The target is a response regulator from Methanobrevibacter, possibly a single domain of it, with this sequence: MNERILIVEDEAITALDLKYSLEELGYEIVDTVDTGQAAIDTAAEKTPDVVLMDIKLKGDMEGIEAAEVISEWHIPIIYLTANTDAATFEKSNIKGSYGFVSKPYDINKLDKTLKITINRARLEEKKLNDASGFTK

The starting design is a 116-residue nanobody: EVQLVESGGGQVETGGSLRLSCQASGSDFRPLIEAWFRQRPGKEREFVATITVIPGTITYGSSVKGRFTISRDNAKSTVYLQMNSLKPEDTAVYYCYAKYFKLASWGQGTQVTVSS

Predicted structure:
């Protein structure tokens, strides 16, 4: 089964490099978008397994704001960060399963983080489904 | 198969109010997430508001915060968008969205037109 990834990155060369590298590893890239609004809309439309989200995006909506909406939808987020902002991240009010990868990426660390984050999110979804009482 | 049906759209003057409704039809569909989006003329579709059924968290887009209110009537399986202090830039087709895990549905949209 190919895990489905939405890439949110406003640096076009970086987005293409991510897409190529992740497709080589067997992931499906459902889209690459460059704004927070496009990220929210595409996450709603395509229902990815995970979103790779750059913290800093151009436009009216920061990546962290888009991630707050998307994470409420039980879609896990992996944040792509500049290496100096990890502590700022820890103060974010993001819910659910998430991960972090520093830029520039180590593709092997990214792959490991993707597997862990997606699996954790799937277990949480199964637990929520069992608890939601999809009994009659 | 779930169908979402919006109602309550129409024409209103600047400063007025409208209340949109979205009702799900289909057997036993119980979304965990509901939202409103809109598409303004010549623009991409944009997020307006979302409400989760559990725990009931609400989030708004910045352009509507303070003017719009999303709410849910669990007994009627209906989601509302109360739109107050309407401006011409709120003119758009408004779409209801609902999600239960991987199952997602969109409404057909309802037109809101705010005249000067």
């Amino acid at each position: 089964m190919n895990e489905r990834i939405l890439i949110v990155e406003d640096e076009a060369i970086t987005a293409l490099d991510l897409k190529y590298s992740l497709e080589e590893l067997g992931y499906e890239i459902v889209d690459t978008v460059d704004t927070g609004q496009a990220a929210i809309d595409t996450a709603a439309e395509k229902t990815p397994d995970v979103v790779l989200m750059d913290i800093k995006l151009k436009g009216d909506m920061e990546g962290i704001e888009a991630a707050e909406v998307i994470s409420e939808w039980h879609i896990p987020i992996i944040y792509l960060t500049a290496n100096t902002d990890a502590a700022t991240f820890e103060k974010s009010n993001i819910k659910g399963s998430y991960g972090f990868v520093s830029k520039p990426y180590d593709i092997n660390k990214l792959d490991k983080t993707l597997k862990i984050t997606i699996n954790r999110a799937r277990l949480e979804e199964k637990k929520l489904n069992d608890a939601s009482g999809f009994t009659k | 198969e779930v169908q979402l049906v919006e109602s309550g759209g129409g024409q209103v003057e600047t400063g007025g109010s409208l209340r949109l409704s979205c009702q799900a039809s289909g057997s036993d569909f119980r979304p965990l997430i509901e939202a409103w989006f809109r598409q303004r003329p010549g623009k991409e579709r944009e997020f307006v508001a979302t409400i989760t059924v559990i725990p009931g968290t609400i989030t708004y887009g910045s352009s509507v915060k303070g003017r719009f209110t999303i709410s849910r009537d669990n007994a009627k399986s209906t989601v509302y968008l109360q739109m107050n202090s309407l401006k011409p830039e709120d003119t758009a087709v408004y779409y209801c969205y609902a999600k239960y895990f991987k199952l997602a549905s969109w409404g057909q949209g309802t037109q809101v037109t705010v005249s000067s």

All structures here are computed, and the binding changes come from a model evaluating them rather than from measurements. Numbering is sequential along each chain, not by an antibody scheme.

The nanobody uses its framework as well as its CDR loops. Framework Phe37 and Phe47 cover the target's Ile40 and Trp73, while framework Arg45 pairs with the target's Asp41 and Glu45. CDR1 and CDR2 gather around the target's Glu72 and Trp73, and CDR3 spans target residues from Ala44 to Phe134. Each variant is compared with its parent, the best design up to that point.

What happens on changing Thr52 to Lys? The variant is predicted to bind better and becomes the parent. This CDR2 threonine only rests against the target's Glu72. Lysine keeps that contact and adds a salt bridge, which probably outweighs the binder's Thr57 losing touch with the same glutamate.

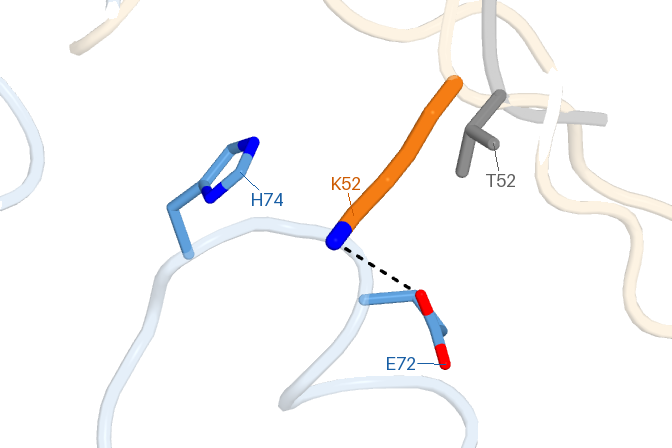
Thr52 to Lys near target Glu72 and His74, with the old side chain gray, the new one orange and target residues blue. The close-ups each come from a single predicted structure, whose polar contacts are dashed; the description keeps to bonds found in a majority of the models.

How do Thr50 to Asp, Ile54 to Val and Ala104 to Tyr fare together? They are predicted to diminish binding sharply, and no reliable pose emerges. The latter two positions only graze the target, but Thr50 in CDR2 packs against and hydrogen-bonds to its Trp73. A charge beside that ring may be costly, though no substitution is isolated.

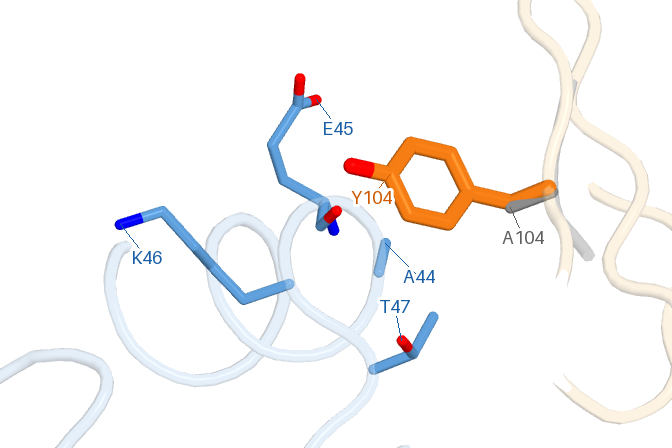
Ala104 to Tyr, laid onto the parent's pose, near target Ala44, Glu45 and Thr47.

What about Ala104 to Lys alone? Predicted binding is far worse. The CDR3 alanine lightly brushes the target's Ala44 and Thr47, whereas lysine finds no steady partner and the nanobody shifts. This parent seems to accommodate the longer side chain poorly.

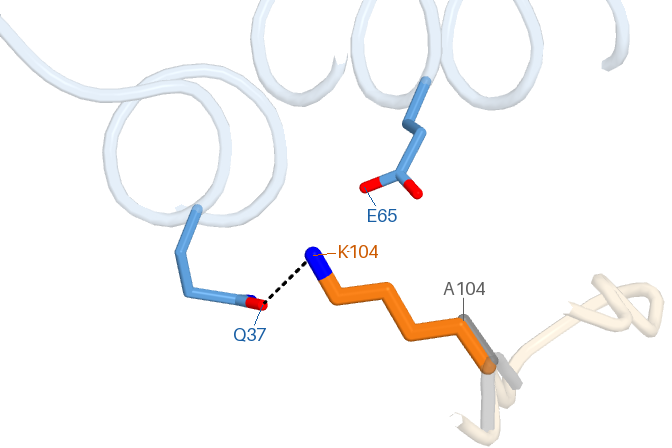
Ala104 to Lys near target Gln37 and Glu65, with the old binder laid onto the new pose.

What comes of Thr50 to Val, Tyr100 to His and Phe101 to Met? This variant is predicted to bind much worse. In CDR3, Met101 preserves the old packing, and His100 keeps a hydrogen bond to the target's Asn129 but leaves its Phe134. Val50, with no hydroxyl, loses the target's Trp73, as does the binder's Phe47. That loosening is one plausible cause.

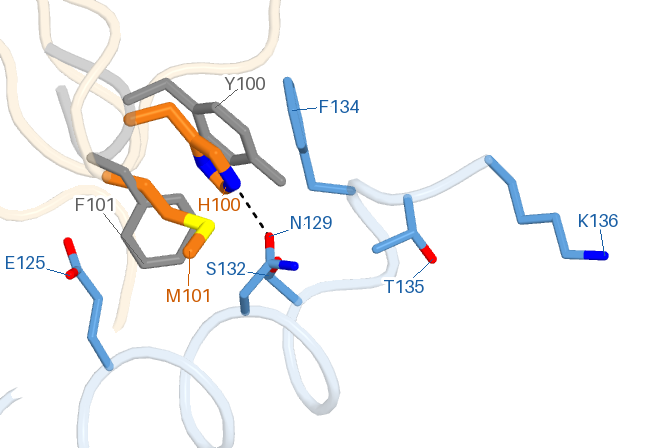
Phe101 to Met and Tyr100 to His near target Glu125, Asn129 and Phe134.

And Thr59 to Glu with Tyr97 to Trp and Tyr100 to Leu? Modelled binding falls steeply, with no dependable placement. Both CDR3 tyrosines give up hydrogen-bonding hydroxyls, Tyr97 to the target's Ala44 backbone and Tyr100 to its Asn129. Glu59 in CDR2 might also repel the target's Glu72.

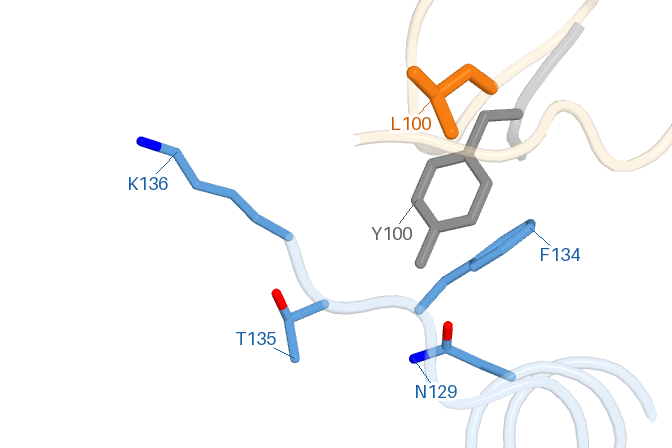
Tyr100 to Leu, laid onto the parent's pose, near target Asn129 and Phe134.

What does Lys99 to Ile do? It is predicted to diminish binding greatly, leaving the pose uncertain. The CDR3 lysine hydrogen-bonds to the target's Trp73 backbone, which isoleucine's side chain cannot do. Branching close to the main chain may also fit badly here.

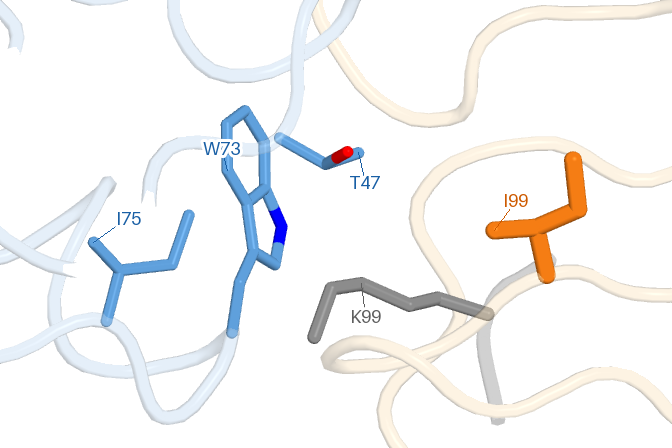
Lys99 to Ile near target Thr47, Trp73 and Ile75.

What follows from Tyr97 to Gly? The nanobody is predicted to bind far worse and cannot be placed with confidence. Glycine removes both the ring lying on the target's Ala44 and the hydroxyl bonded to that residue's backbone, suggesting that Tyr97 is an anchor.

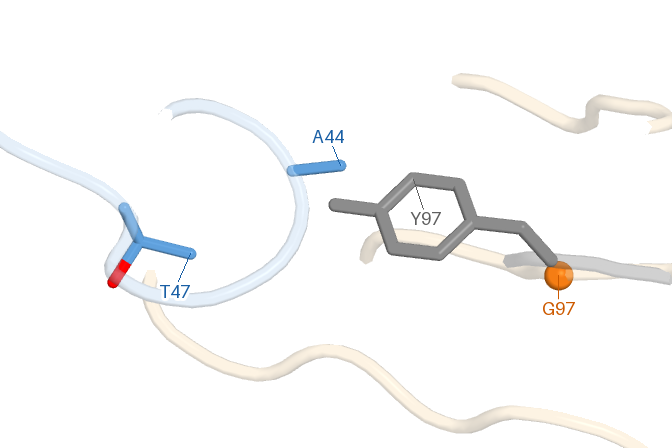
Tyr97 to Gly, laid onto the parent's pose, near target Ala44 and Thr47.

How do Pro31 to Trp, Lys52 to Tyr and Lys99 to Tyr work out? Computed binding is much worse, without a trustworthy pose. The lysines' links to the target's Glu72 and Trp73 are given up, and CDR1 gains a bulky ring where proline just skims the target's Phe134. Their effects cannot be separated.

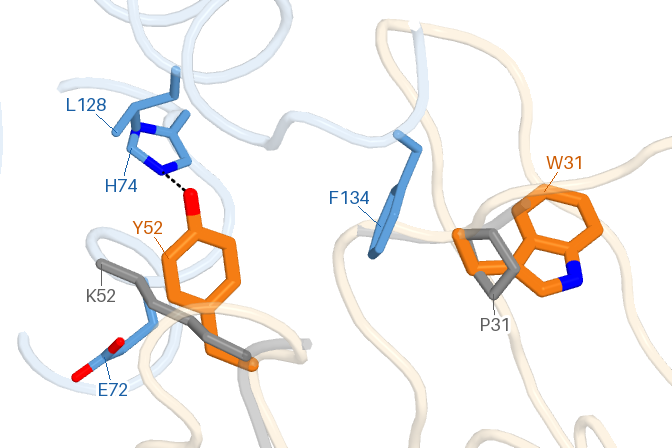
Lys52 to Tyr and Pro31 to Trp near target Glu72, His74, Leu128 and Phe134.

What about Ile33 to Asn, Tyr100 to His and Phe101 to Leu? Together they are predicted to boost binding, and all carry forward. In CDR1, Ile33 lies against the target's Trp73 and His74; asparagine retains the tryptophan contact and uses its amide to bond to the target's Glu72 backbone. His100 stays on the target's Phe134 without the Asn129 bond, and Leu101 still meets the target's Glu125 and Asn129. The new backbone bond may contribute, as may added packing of the binder's Lys99 on Trp73.

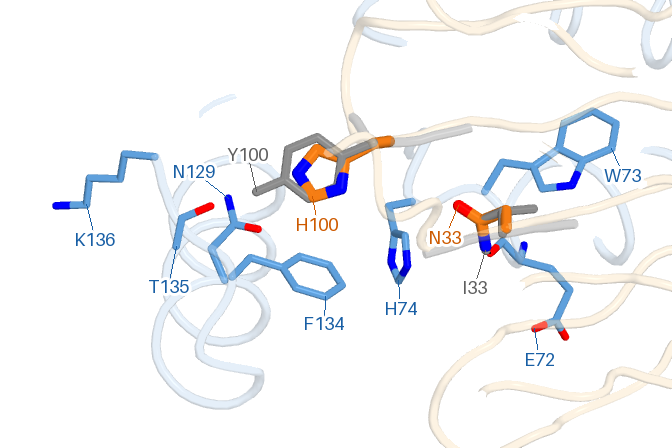
Tyr100 to His and Ile33 to Asn near target Glu72, Trp73, Asn129 and Phe134.

What results from Lys52 to Ser, Leu101 to Phe and Ala104 to Lys? The combination is predicted to bind far worse. Serine is too short and uncharged to keep the salt bridge to the target's Glu72. Lys104 reaches the backbone of the target's Ala44 and Glu45, and Phe101 finds new neighbors, but the pose moves and the binder's Arg45 separates from the target's Asp41. The lost charge pairs may outweigh the gains.

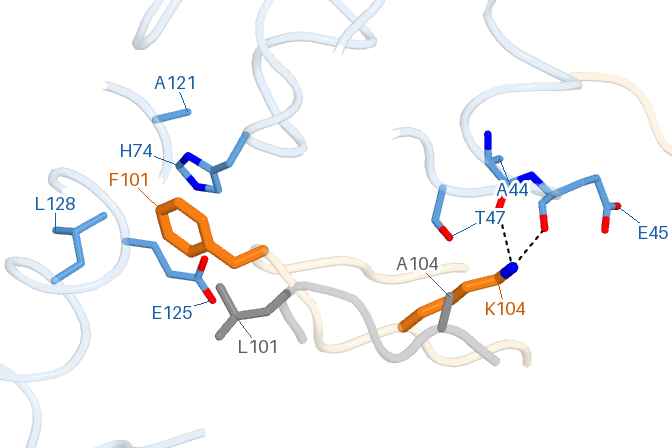
Leu101 to Phe and Ala104 to Lys near target Ala44, Glu45, His74 and Leu128.

How about Thr50 to Leu, Thr59 to Arg and Tyr97 to Ile? A large drop in binding is predicted. Arg59 gains a salt bridge to the target's Glu72, but Leu50 cannot hydrogen-bond to its Trp73, and Ile97 scarcely reaches its Ala44. The binder's Lys99 and Trp106 also lose hydrogen bonds, and the new charge pair apparently cannot compensate.

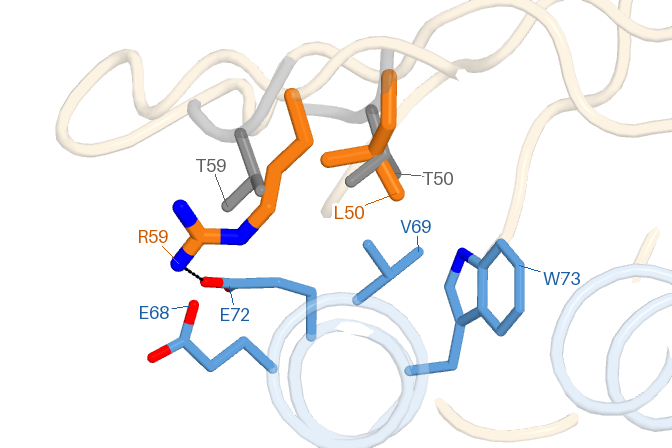
Thr59 to Arg and Thr50 to Leu near target Glu68, Val69, Glu72 and Trp73.

What if the only substitution is His100 to Tyr? Restoring the original residue is predicted to diminish binding. Histidine rests on the target's Phe134, while tyrosine now holds no steady contact. The smaller ring seems to suit this version of the loop.

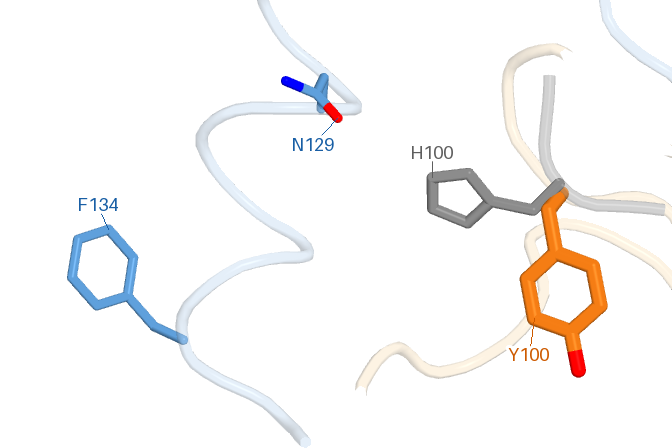
His100 to Tyr near target Asn129 and Phe134.

What do Leu32 to Tyr, Lys52 to His and Tyr97 to Ala produce? This variant is expected to bind much worse, and its pose is unresolved. Leu32 in CDR1 has no stable contact in the parent. Likelier causes are mostly neutral histidine facing the target's Glu72 and the loss of Tyr97's hold on the target's Ala44.

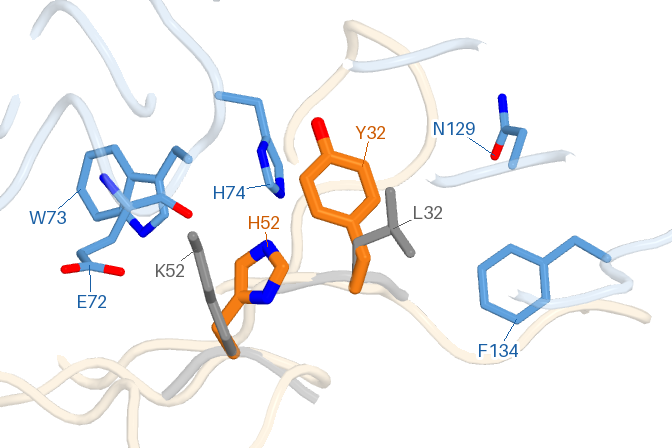
Lys52 to His and Leu32 to Tyr, laid onto the parent's pose, near target Glu72, His74 and Phe134.

And Arg30 to Met, Thr59 to Trp and Lys102 to Arg? They are predicted to diminish binding severely. CDR1's residue 30 lets go of the target's Phe134, while Trp59 settles on its Val69 and Glu72. Arg102 in CDR3 pairs with the target's Glu125 but nears its like-charged Arg122. The nanobody shifts, parting framework Phe37 and Arg45 from the target's Ile40 and Asp41, which may explain the decline.

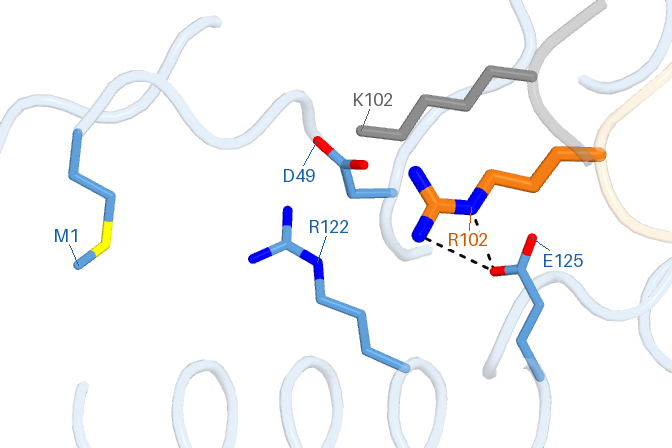
Lys102 to Arg near target Asp49, Arg122 and Glu125.

How do Leu32 to Phe, Leu101 to Ile and Lys102 to Val turn out? The prediction is for far worse binding, with no credible pose. Of the three, only Leu101 sits firmly on the parent's target, at Glu125 and Asn129. The contacts do not explain so large a loss.

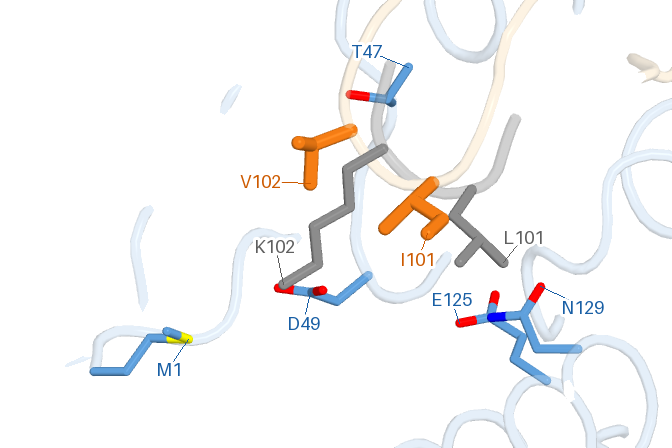
Leu101 to Ile and Lys102 to Val, laid onto the parent's pose, near target Asp49, Glu125 and Asn129.

What happens with Lys52 to Arg, Lys99 to Leu and Ala104 to Lys? The variant is predicted to bind better and takes over as parent. Arginine keeps the salt bridge to the target's Glu72, and its broad guanidinium also bonds to the backbone there and at Ser71. Leu99 stays on the target's Trp73 without lysine's hydrogen bond, so that bond is dispensable here. Lys104 bonds to the target's Glu45 backbone and lies against its Thr47. No substitution earns sole credit, and the earlier Lys104 results suggest that context matters.

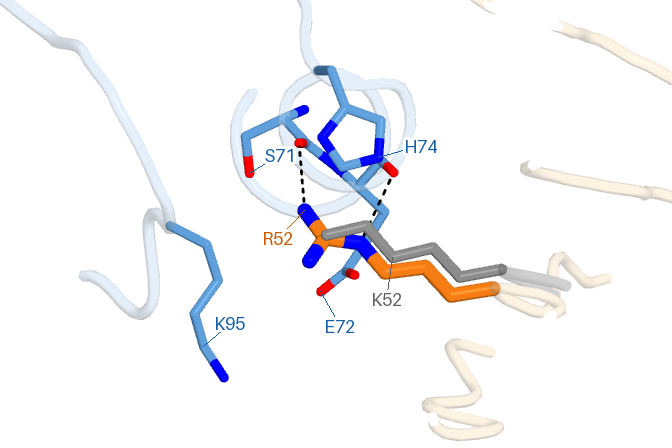
Lys52 to Arg near target Ser71, Glu72 and His74.

What does Arg52 to Tyr do? It is predicted to bind far worse. Tyrosine still touches the target's Glu72, but the salt bridge and both backbone bonds disappear, and the binder's Thr50 no longer packs on the target's Trp73. Bulk seems a poor replacement for charge and hydrogen bonding.

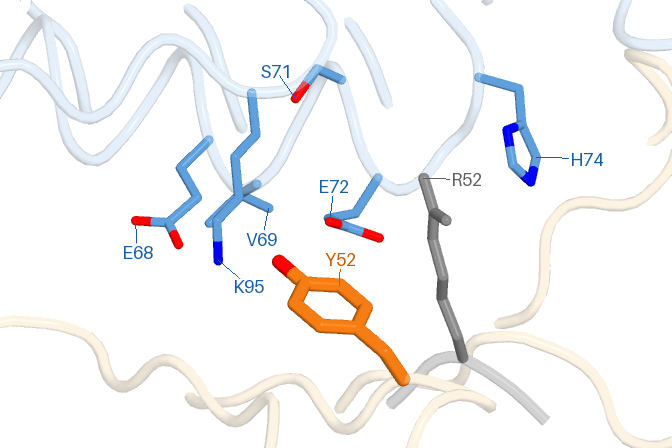
Arg52 to Tyr near target Ser71, Glu72 and His74.

The best design overall carries Asn33, Arg52, Leu99, His100, Leu101 and Lys104. It has a confidently modelled interface and is predicted to bind far better than the start: EVQLVESGGGQVETGGSLRLSCQASGSDFRPLNEAWFRQRPGKEREFVATIRVIPGTITYGSSVKGRFTISRDNAKSTVYLQMNSLKPEDTAVYYCYALHLKLKSWGQGTQVTVSS

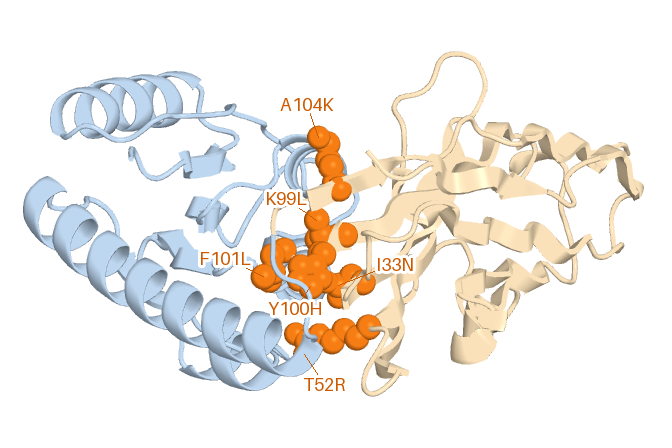
The final complex, with the target pale blue, the binder pale orange and side chains that differ from the start as orange spheres.

The predictions favor a long, positive side chain at binder position 52, facing the target's Glu72. Around the target's Trp73 they favor small polar Thr50 and Asn33, with Leu99 and framework Phe37 and Phe47 supplying hydrophobic cover. They keep the binder's Tyr97 on the target's Ala44, its Arg45 paired with the target's Asp41 and Glu45, and its His100 against the target's Phe134. Lys104 succeeds only alongside Arg52 and Leu99.

They disfavor uncharged residues at binder position 52, shrinking Tyr97, isoleucine at 99 and, less certainly, replacing Thr50. New contacts also tend not to pay when they come with a shifted pose that pulls the framework away from the target's Asp41.